Client: A phenylalanine lies among the aliphatic side chains of a helix in my target, an HU family DNA-binding protein from the Cyanobacteriota/Melainabacteria group. How does my minibinder meet it?

The target is: MNRAELISEIAELTGQPKTIVSETISTFLHTITGAISKGEKVTLVGFGTFERRNRQARTGRNPRTLAPLRIPSSRVPAFRAGQELKDIVNGSMRQKAFASQTKSSSKPAVKSAKKTSKASKGRKR

The starting binder is: SRLERRLRGMSPEESMRVLFEAMRRAPSRREEMKLFFAMMALFIRHKYKSPEVRERARRRYRRVLRMLG

Co-folded model of the target and the binder:
Amino acid sequence: MNRAELISEIAELTGQPKTIVSETISTFLHTITGAISKGEKVTLVGFGTFERRNRQARTGRNPRTLAPLRIPSSRVPAFRAGQELKDIVNGSMRQKAFASQTKSSSKPAVKSAKKTSKASKGRKR
Amino acid sequence: SRLERRLRGMSPEESMRVLFEAMRRAPSRREEMKLFFAMMALFIRHKYKSPEVRERARRRYRRVLRMLG
């Protein structure tokens, strides 16, 4: 599926004009790009986090000549998929939507996850 | 819609969470995609620097929320 096909599908399913869908997608991506370029993280809850990462300088290899090549440090875009997205893609969907209340598996603040689990009396539900 | 009333007055972060949860429970692909479009529009409304772009996103957000339910 390319971008034009994605725009057409979203437009059909949402009842929005293709031009509006196209602009919205472009603006969405542009906003993410601008934020991560400045070092901000963009978290889309339940989906994942877009961020900028530093890549250390290293020695690589010219793929044509095999000669050693110094690769300087760089800043690279990255996406860290959230657990729910990983589970969907792997085919191990969470149970029901209502059963997917953001449980301790999502790892909010470490302390709060630990404290709240004590109160739950176990996961027997 | 019931979702539209619930979102009224919520913070952007809370609204995003509620929209994502509703998307996971969506009964159809149509409703799922409307919620995804709303999430994109809400994100732009709160993160984009241009006031004109944010205002367009706000109108799109409201419009698609009316189409839910």
């Amino acid at each position: 599926m390319n971008r034009a096909e994605l725009i057409s599908e979203i437009a059909e399913l949402t009842g929005q004009p293709k031009t509006i869908v196209s602009e919205t997608i472009s603006t969405f991506l542009h906003t993410i790009t601008g934020a991560i370029s400045k070092g901000e993280k963009v978290t889309l809850v339940g989906f994942g986090t877009f961020e900028r990462r530093n890549r250390q300088a290293r020695t690589g290899r010219n793929p044509r000549t095999l000669a050693p090549l110094r690769i300087p440090s760089s800043r690279v875009p990255a996406f860290r998929a959230g657990q729910e997205l990983k589970d969907i893609v792997n085919g191990s969907m969470r149970q029901k939507a209502f059963a997917s209340q953001t449980k301790s598996s999502s790892k909010p603040a470490v302390k709060s996850a630990k404290k709240t689990s004590k109160a739950s009396k176990g996961r027997k539900r | 819609s019931r979702l539209e009333r619930r979102l009224r007055g919520m913070s952007p972060e809370e609204s995003m969470r509620v929209l994502f949860e509703a998307m996971r429970r969506a009964p159809s692909r149509r409703e799922e995609m409307k919620l995804f479009f709303a999430m994109m529009a809400l994100f732009i409304r709160h993160k984009y620097k241009s006031p004109e772009v944010r205002e367009r996103a706000r109108r799109r957000y409201r419009r698609v929320l009316r189409m839910l339910g």

Consultant: That residue is the target's Phe28, and the binder's third helix lies across it with Met40, Phe43 and Ile44. The second helix reaches the target's loop at Val45, while the fourth offers arginines to the target's Glu23. All structures and binding changes here come from computation, with nothing measured in a lab.

Client: Will M67Q let the binder engage the target more strongly?

Consultant: No, about as strongly, by prediction. The binder's Met67, in the fourth helix, only grazes the target's Thr14, Gly15 and Gln16, and glutamine stays similarly peripheral. This edge seems to tolerate a polar side chain. The starting sequence remains the working design.

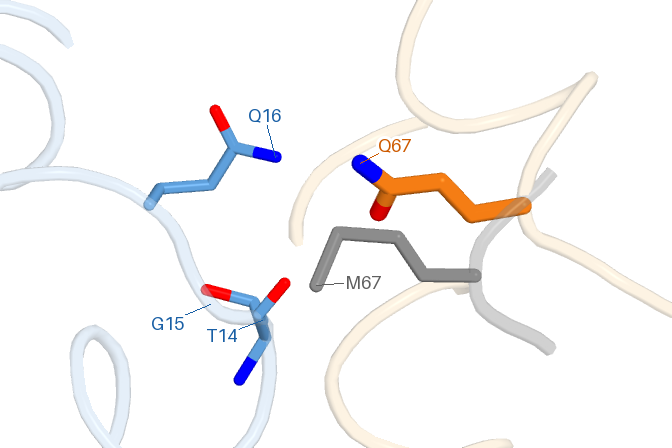
M67Q is shown near the target's Thr14, Gly15 and Gln16, with the old side chain gray, the new one orange and target residues blue. These views use one predicted model apiece and draw its polar contacts as dashes; the description keeps to bonds found in a majority of the models.

Client: What happens to binding in the F20Q variant?

Consultant: It is predicted to fall sharply. The binder's Phe20, in the second helix, rests against the target's Val45, Gly46 and Glu84. With glutamine, no reliable complex emerges. A flexible amide is probably a poor substitute for a broad ring against this loop, so Phe20 stays.

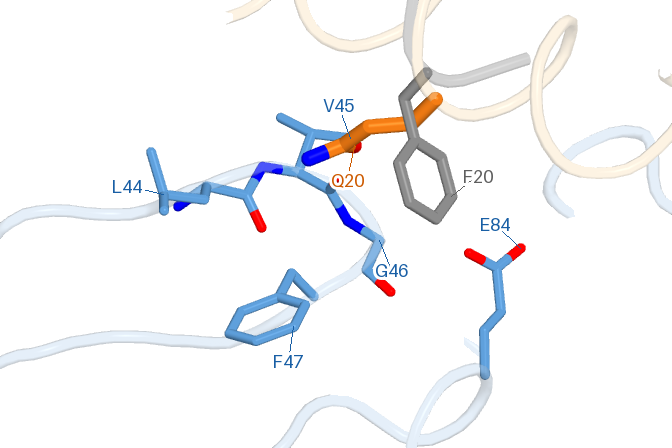
F20Q is laid onto the earlier pose, beside the target's Val45, Gly46, Phe47 and Glu84.

Client: Does the variant with R17A, F37Y and R60L bind more tightly than the working design?

Consultant: No, far less tightly, in the prediction. Originally, the binder's Arg17 brushes the target's Val45, and its Phe37 sits against Gln16, Val21 and Thr24. Its Arg60 leans on Ile20, forms a salt bridge with Glu23 and hydrogen-bonds to Thr24. Leucine cannot make those polar links, and tyrosine may bury a hydroxyl, but the variant's placement is uncertain and no single replacement can be blamed.

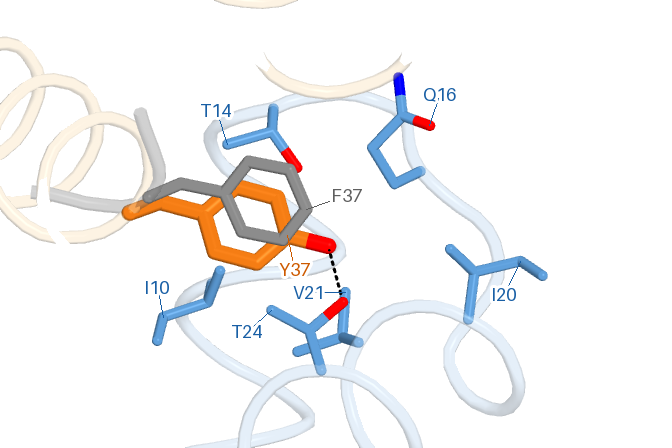
F37Y is shown with the target's Gln16, Val21 and Thr24.

Client: Is this binder improved by F37L, I44A and R63Q together?

Consultant: It appears not; predicted binding worsens greatly, with no dependable arrangement of the chains. The binder's Ile44 normally covers the target's Thr24, Thr27 and Phe28, while its Arg63 just skims Gln16 and Ile20. Shrinking both Phe37 and Ile44 could leave gaps along the target's helix, although the effects cannot be separated. The working design is unchanged.

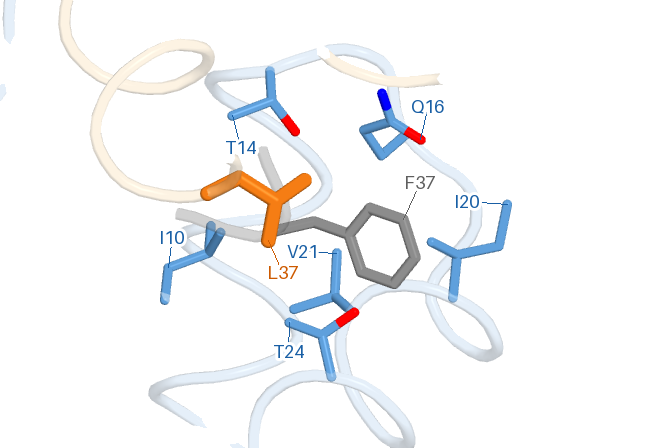
F37L appears among the target's Ile10, Gln16, Val21 and Thr24.

Client: Verdict on V64R?

Consultant: Strongly detrimental, as modelled. The binder's Val64, in the fourth helix, has only slight contact with the target's Gln16, yet arginine leaves the complex without a trustworthy pose. So little contact does not explain the loss. Perhaps a long, charged side chain crowds the interface or disturbs the binder's own core. Valine stays.

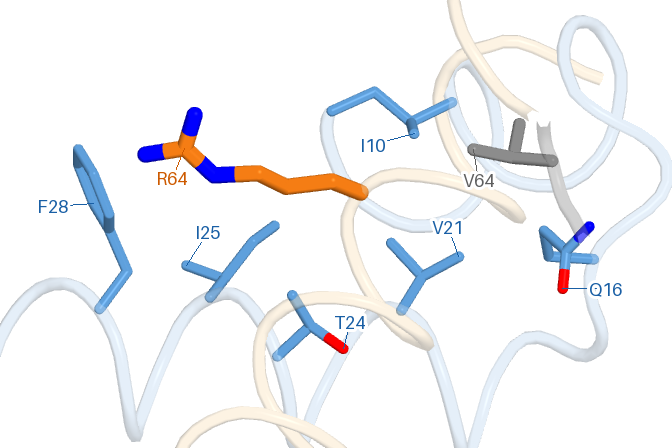
V64R is superimposed on the earlier pose, with the target's Gln16, Val21 and Thr24.

Client: Give a verdict on H46N: tighter, looser, or same binding?

Consultant: Much tighter, by prediction, and this becomes the working design. Neither histidine nor asparagine at this position, late in the binder's third helix, makes lasting contact with the target, so the contacts offer no explanation. An effect on how the helix ends is conceivable, but that is a guess.

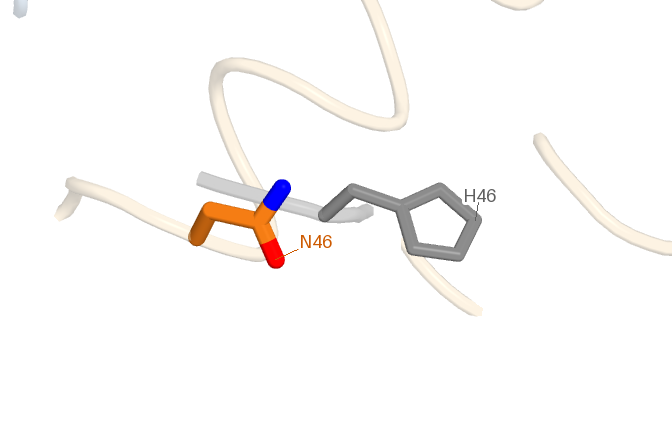
H46N is shown with no target residue close enough to be drawn.

Client: Will E32A, K47N and Y48H together let the binder engage the target more strongly?

Consultant: Yes, more strongly, according to the prediction, and all three are carried forward. The binder's Ala32 lacks the faint contact its glutamate had with the target's Ala97 and Phe98, while Asn47 grazes Thr31 as lysine did. In the following binder loop, Tyr48 lay against the target's Thr27 and His30, hydrogen-bonding to the latter; histidine only brushes Thr27 and Thr31.

Meanwhile, the binder's Met33 gains contact with the target's Ile10 and Thr14. The third helix may seat better, but no replacement can take individual credit.

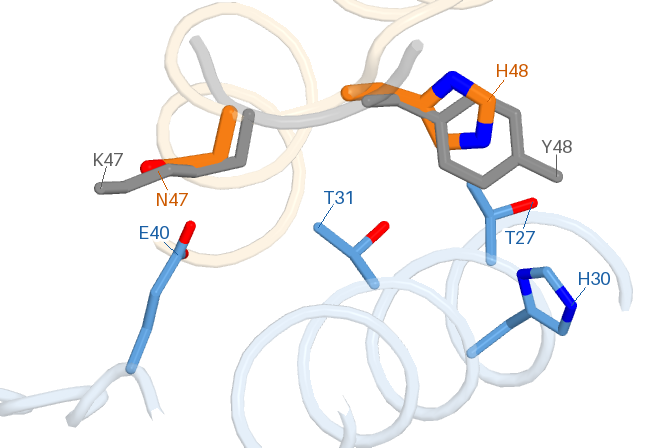
Y48H and K47N are shown near the target's Thr27, His30 and Thr31.

Client: What happens to binding in the A41Y variant?

Consultant: It likely drops a long way. The binder's Ala41, in the third helix, has no consistent target contact. Tyrosine reaches the target's Thr24 and hydrogen-bonds to it and to Gln16. However, the binder's Phe37 trades Gln16 for Ile10, Phe43 loses Leu44, and Ile44 loses Thr24. The large ring probably displaces its neighbours, costing more than its new bonds supply. Alanine stays.

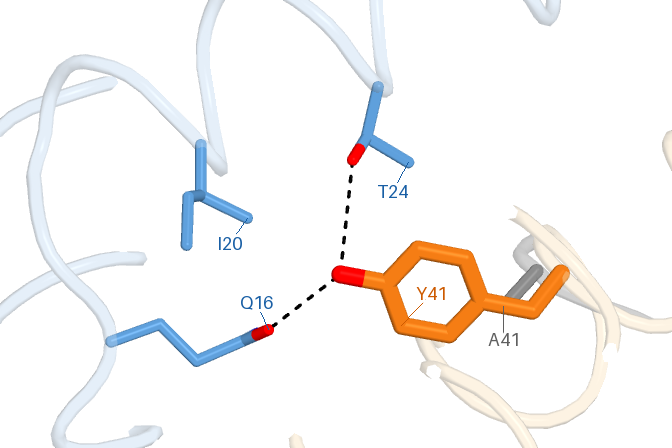
A41Y is shown with the target's Gln16, Ile20 and Thr24.

Client: Does the M39Y variant bind the target more tightly than the working design does?

Consultant: Yes, it is predicted to bind more tightly, and it becomes the working design. The binder's Met39, also in the third helix, had no stable partner on the target. Tyrosine nestles against the target's Leu44 and Phe47 and hydrogen-bonds to the backbone of Val45. A hydrophobic ring with a polar tip plausibly suits this mix of nonpolar side chains and available backbone.

The binder's second helix adjusts too. Met16 and Arg17 now meet the target's Val45, Phe20 exchanges Val45 for Phe47, and Arg24 gives up its salt bridge with Glu84.

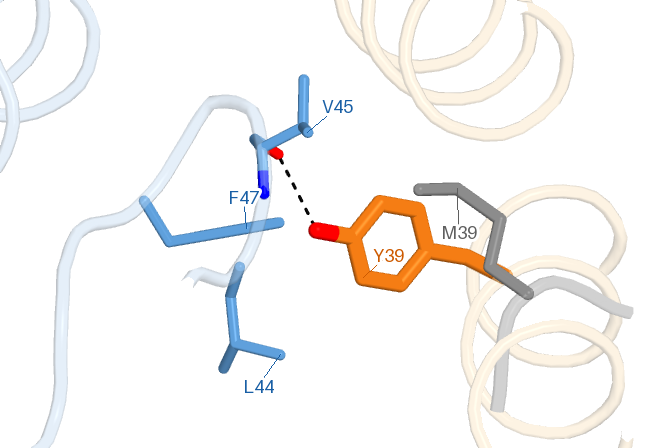
M39Y is shown beside the target's Leu44, Val45 and Phe47.

Client: Is this binder improved by F43R?

Consultant: It appears not; predicted binding collapses, and no convincing complex forms. The binder's Phe43 occupies a largely hydrophobic pocket made by the target's Phe28, Thr31, Ile32, Val42 and Leu44. Arginine would presumably bury a charge there with nothing to balance it, so phenylalanine is kept.

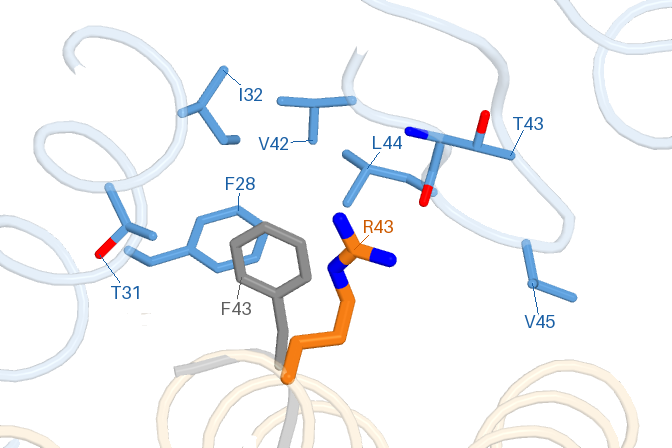
F43R is overlaid on the earlier pose, among the target's Phe28, Thr31, Ile32, Val42 and Leu44.

Client: Verdict on V53L?

Consultant: Neutral, as computed. The binder's Val53, in the fourth helix, skims the target's Thr27, and leucine extends that light touch to Glu23. Elsewhere, the binder's His48 settles against Thr27, while Ala32 loses a contact it has by now made with the target's Phe98. Extra bulk at this rim seems to add little, and valine is retained.

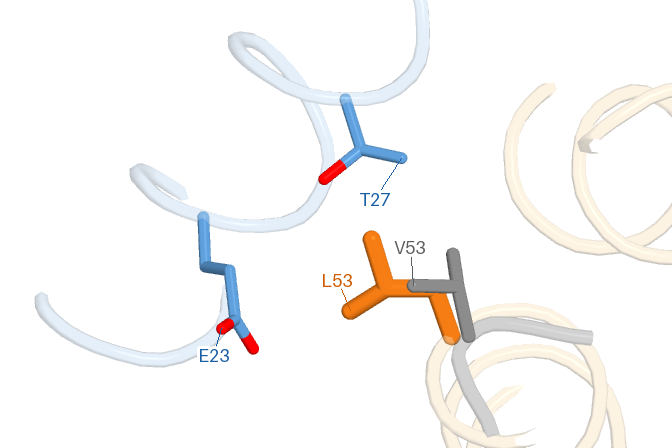
V53L is shown near the target's Glu23 and Thr27.

Client: Give a verdict on R56M: tighter, looser, or same binding?

Consultant: Much the same, in the prediction. The binder's Arg56 forms a salt bridge with the target's Glu23, which methionine hardly reaches. The pair may be worth little because water competes for it, or because the binder's Arg60 also serves Glu23. The working design keeps Arg56.

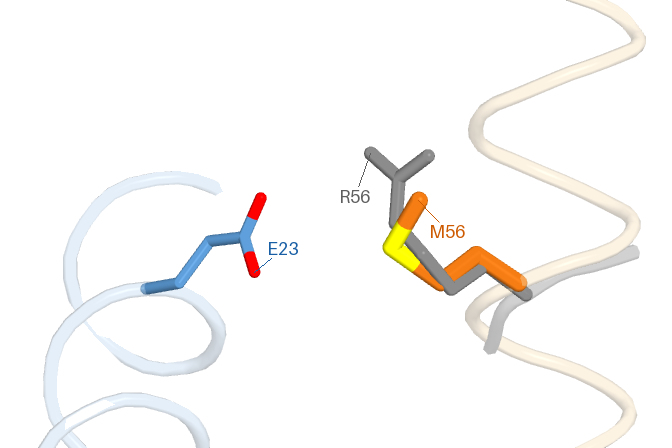
R56M is shown opposite the target's Glu23.

Client: Will P12A let the binder engage the target more strongly?

Consultant: No, predicted binding is about as strong. Neither proline nor alanine at this spot in the binder's second helix holds a contact with the target. The binder's Met23 slips off the target's Phe47, without evident cost. Pro12 remains.

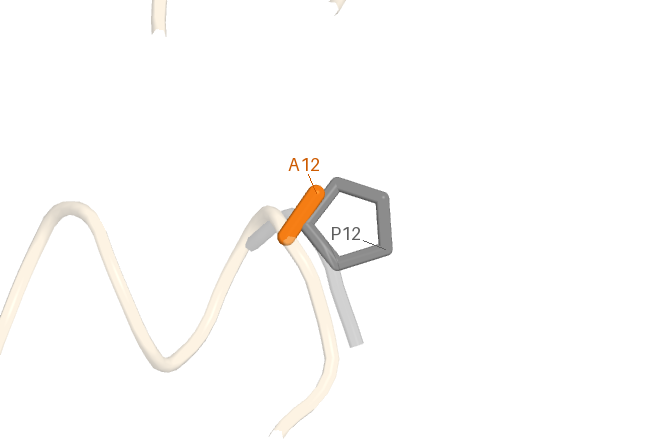
P12A is shown with no target residue near enough to appear.

Client: What happens to binding in the R24E variant?

Consultant: It likely stays put. In the working design, the binder's Arg24 lies along the target's Met93 and Gln95, with hydrogen bonds to the backbone of Arg94 and, through its own backbone, that of Lys96. Glutamate merely brushes Ile88, Met93 and Lys96. The binder's Arg29 and Ala32 also lose the target's Phe98, and Tyr39 loses Leu44. Tolerance of a charge reversal suggests that the loop beyond the target's Met93 contributes little. The replacement is not adopted.

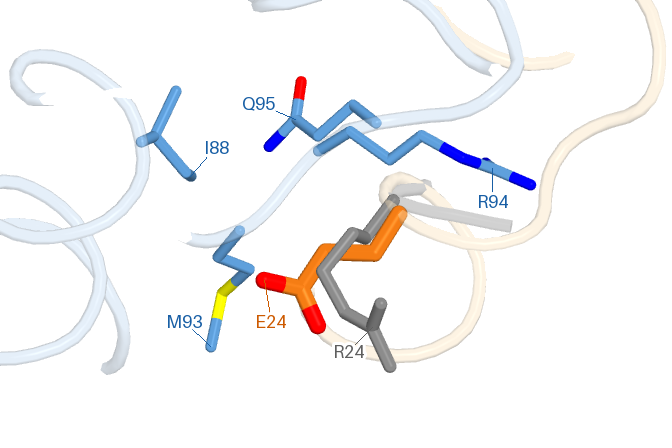
R24E is shown with the target's Ile88, Met93, Arg94 and Gln95.

Client: Does the variant with R24H, Y39Q and M40L bind more tightly than the working design?

Consultant: No, less tightly, as modelled, so it is set aside. The binder's His24 hydrogen-bonds to the target's Glu84 instead of following the loop. Gln39 keeps none of the tyrosine's contacts, and Leu40 touches Phe28 but loses methionine's reach to Thr24 and Ile25. The binder's Met16 and Met23 also lose Val45 and Phe47, respectively. Reduced hydrophobic coverage is a plausible cause, and the earlier gain from Tyr39 makes its removal a suspect, though this variant isolates nothing.

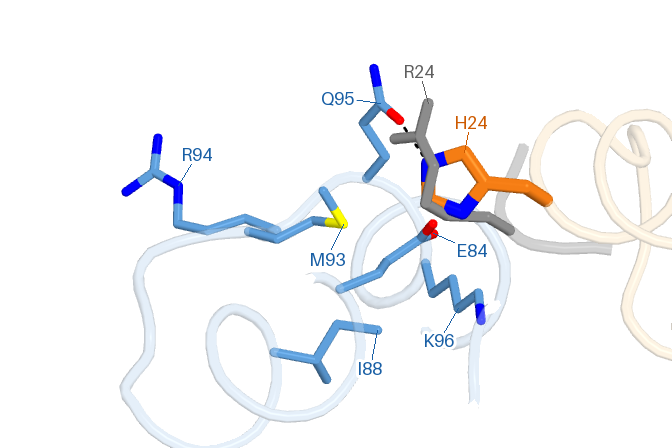
R24H is shown near the target's Glu84, Ile88 and Met93.

Client: Is this binder improved by M23N, K34R and R56F?

Consultant: It appears not; predicted binding is far worse, with no credible placement. In the working design, the binder's Met23 touches the target's Phe47, Lys34 rests on Thr14, and Arg56 pairs with Glu23. Since R56M is tolerated, losing that salt bridge alone is an unlikely explanation. A polar residue beside Phe47, or an awkward fit at either other position, could be responsible. None is kept.

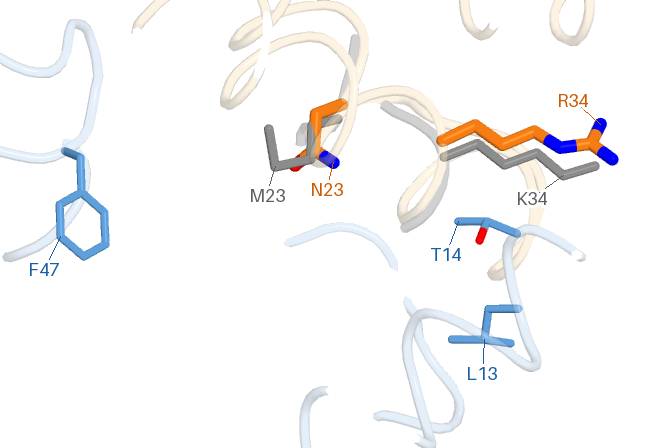
K34R and M23N are shown with the target's Leu13, Thr14 and Phe47.

Client: Verdict on F20Q, this time in the current working design?

Consultant: Strongly detrimental again, by prediction. The binder's Phe20 now lies against the target's Gly46, Phe47 and Glu84, whereas glutamine meets only Val45. The binder's Met16, Met23 and Arg24 also lose Val45, Phe47 and Met93, respectively. The ring probably positions the whole second helix, so it stays.

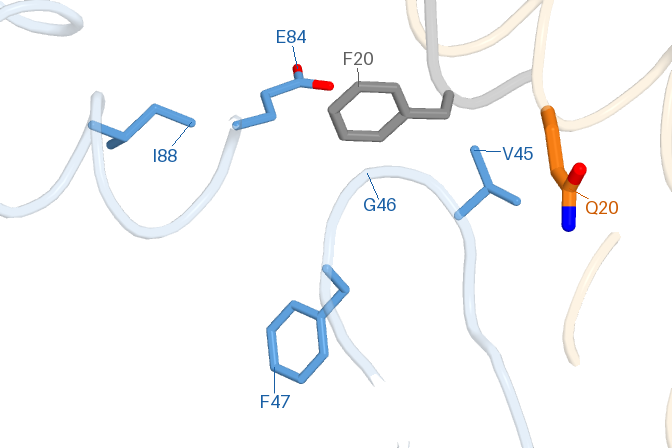
F20Q is shown with the target's Val45, Gly46, Phe47 and Glu84.

Client: Which design comes out best overall?

Consultant: The one carrying E32A, M39Y, H46N, K47N and Y48H. Its modelled interface is confident, and it is predicted to bind far better than the start.

Its sequence is: SRLERRLRGMSPEESMRVLFEAMRRAPSRREAMKLFFAYMALFIRNNHKSPEVRERARRRYRRVLRMLG

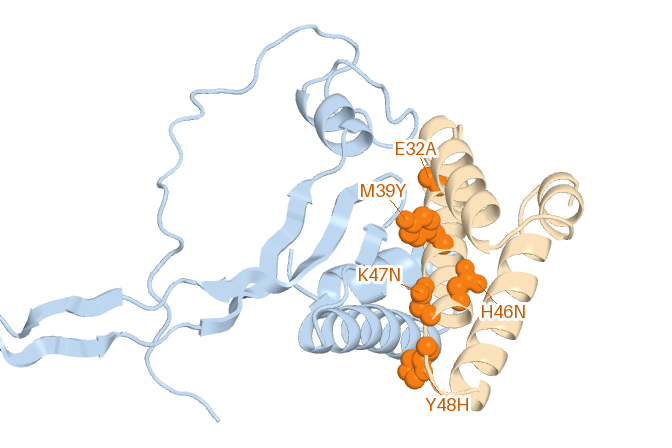
The final complex shows the target in pale blue and the binder in pale orange, with side chains that differ from the start as orange spheres.

Client: So what does this target want from a binder?

Consultant: The predictions favor hydrophobic coverage from the target's Phe28 across to Phe47. On the binder, that means phenylalanine at 43 for the pocket, phenylalanine at 20 against the loop, and tyrosine at 39, which combines ring contact with a backbone hydrogen bond. The binder's Phe37, Met40 and Ile44 line the target's helix, and Arg60 links to its Glu23 and Thr24. These look worth keeping, though each was replaced only in combination. Asn46 is favored for reasons the contacts leave open, and Ala32, Asn47 and His48 are favored as a group.

Binder positions 12, 24, 53, 56 and 67 each tolerate a replacement without predicted gain. The predictions argue against glutamine at 20, arginine at 43 or 64, and a bulky ring at 41, where new hydrogen bonds appear to come at the expense of the surrounding fit.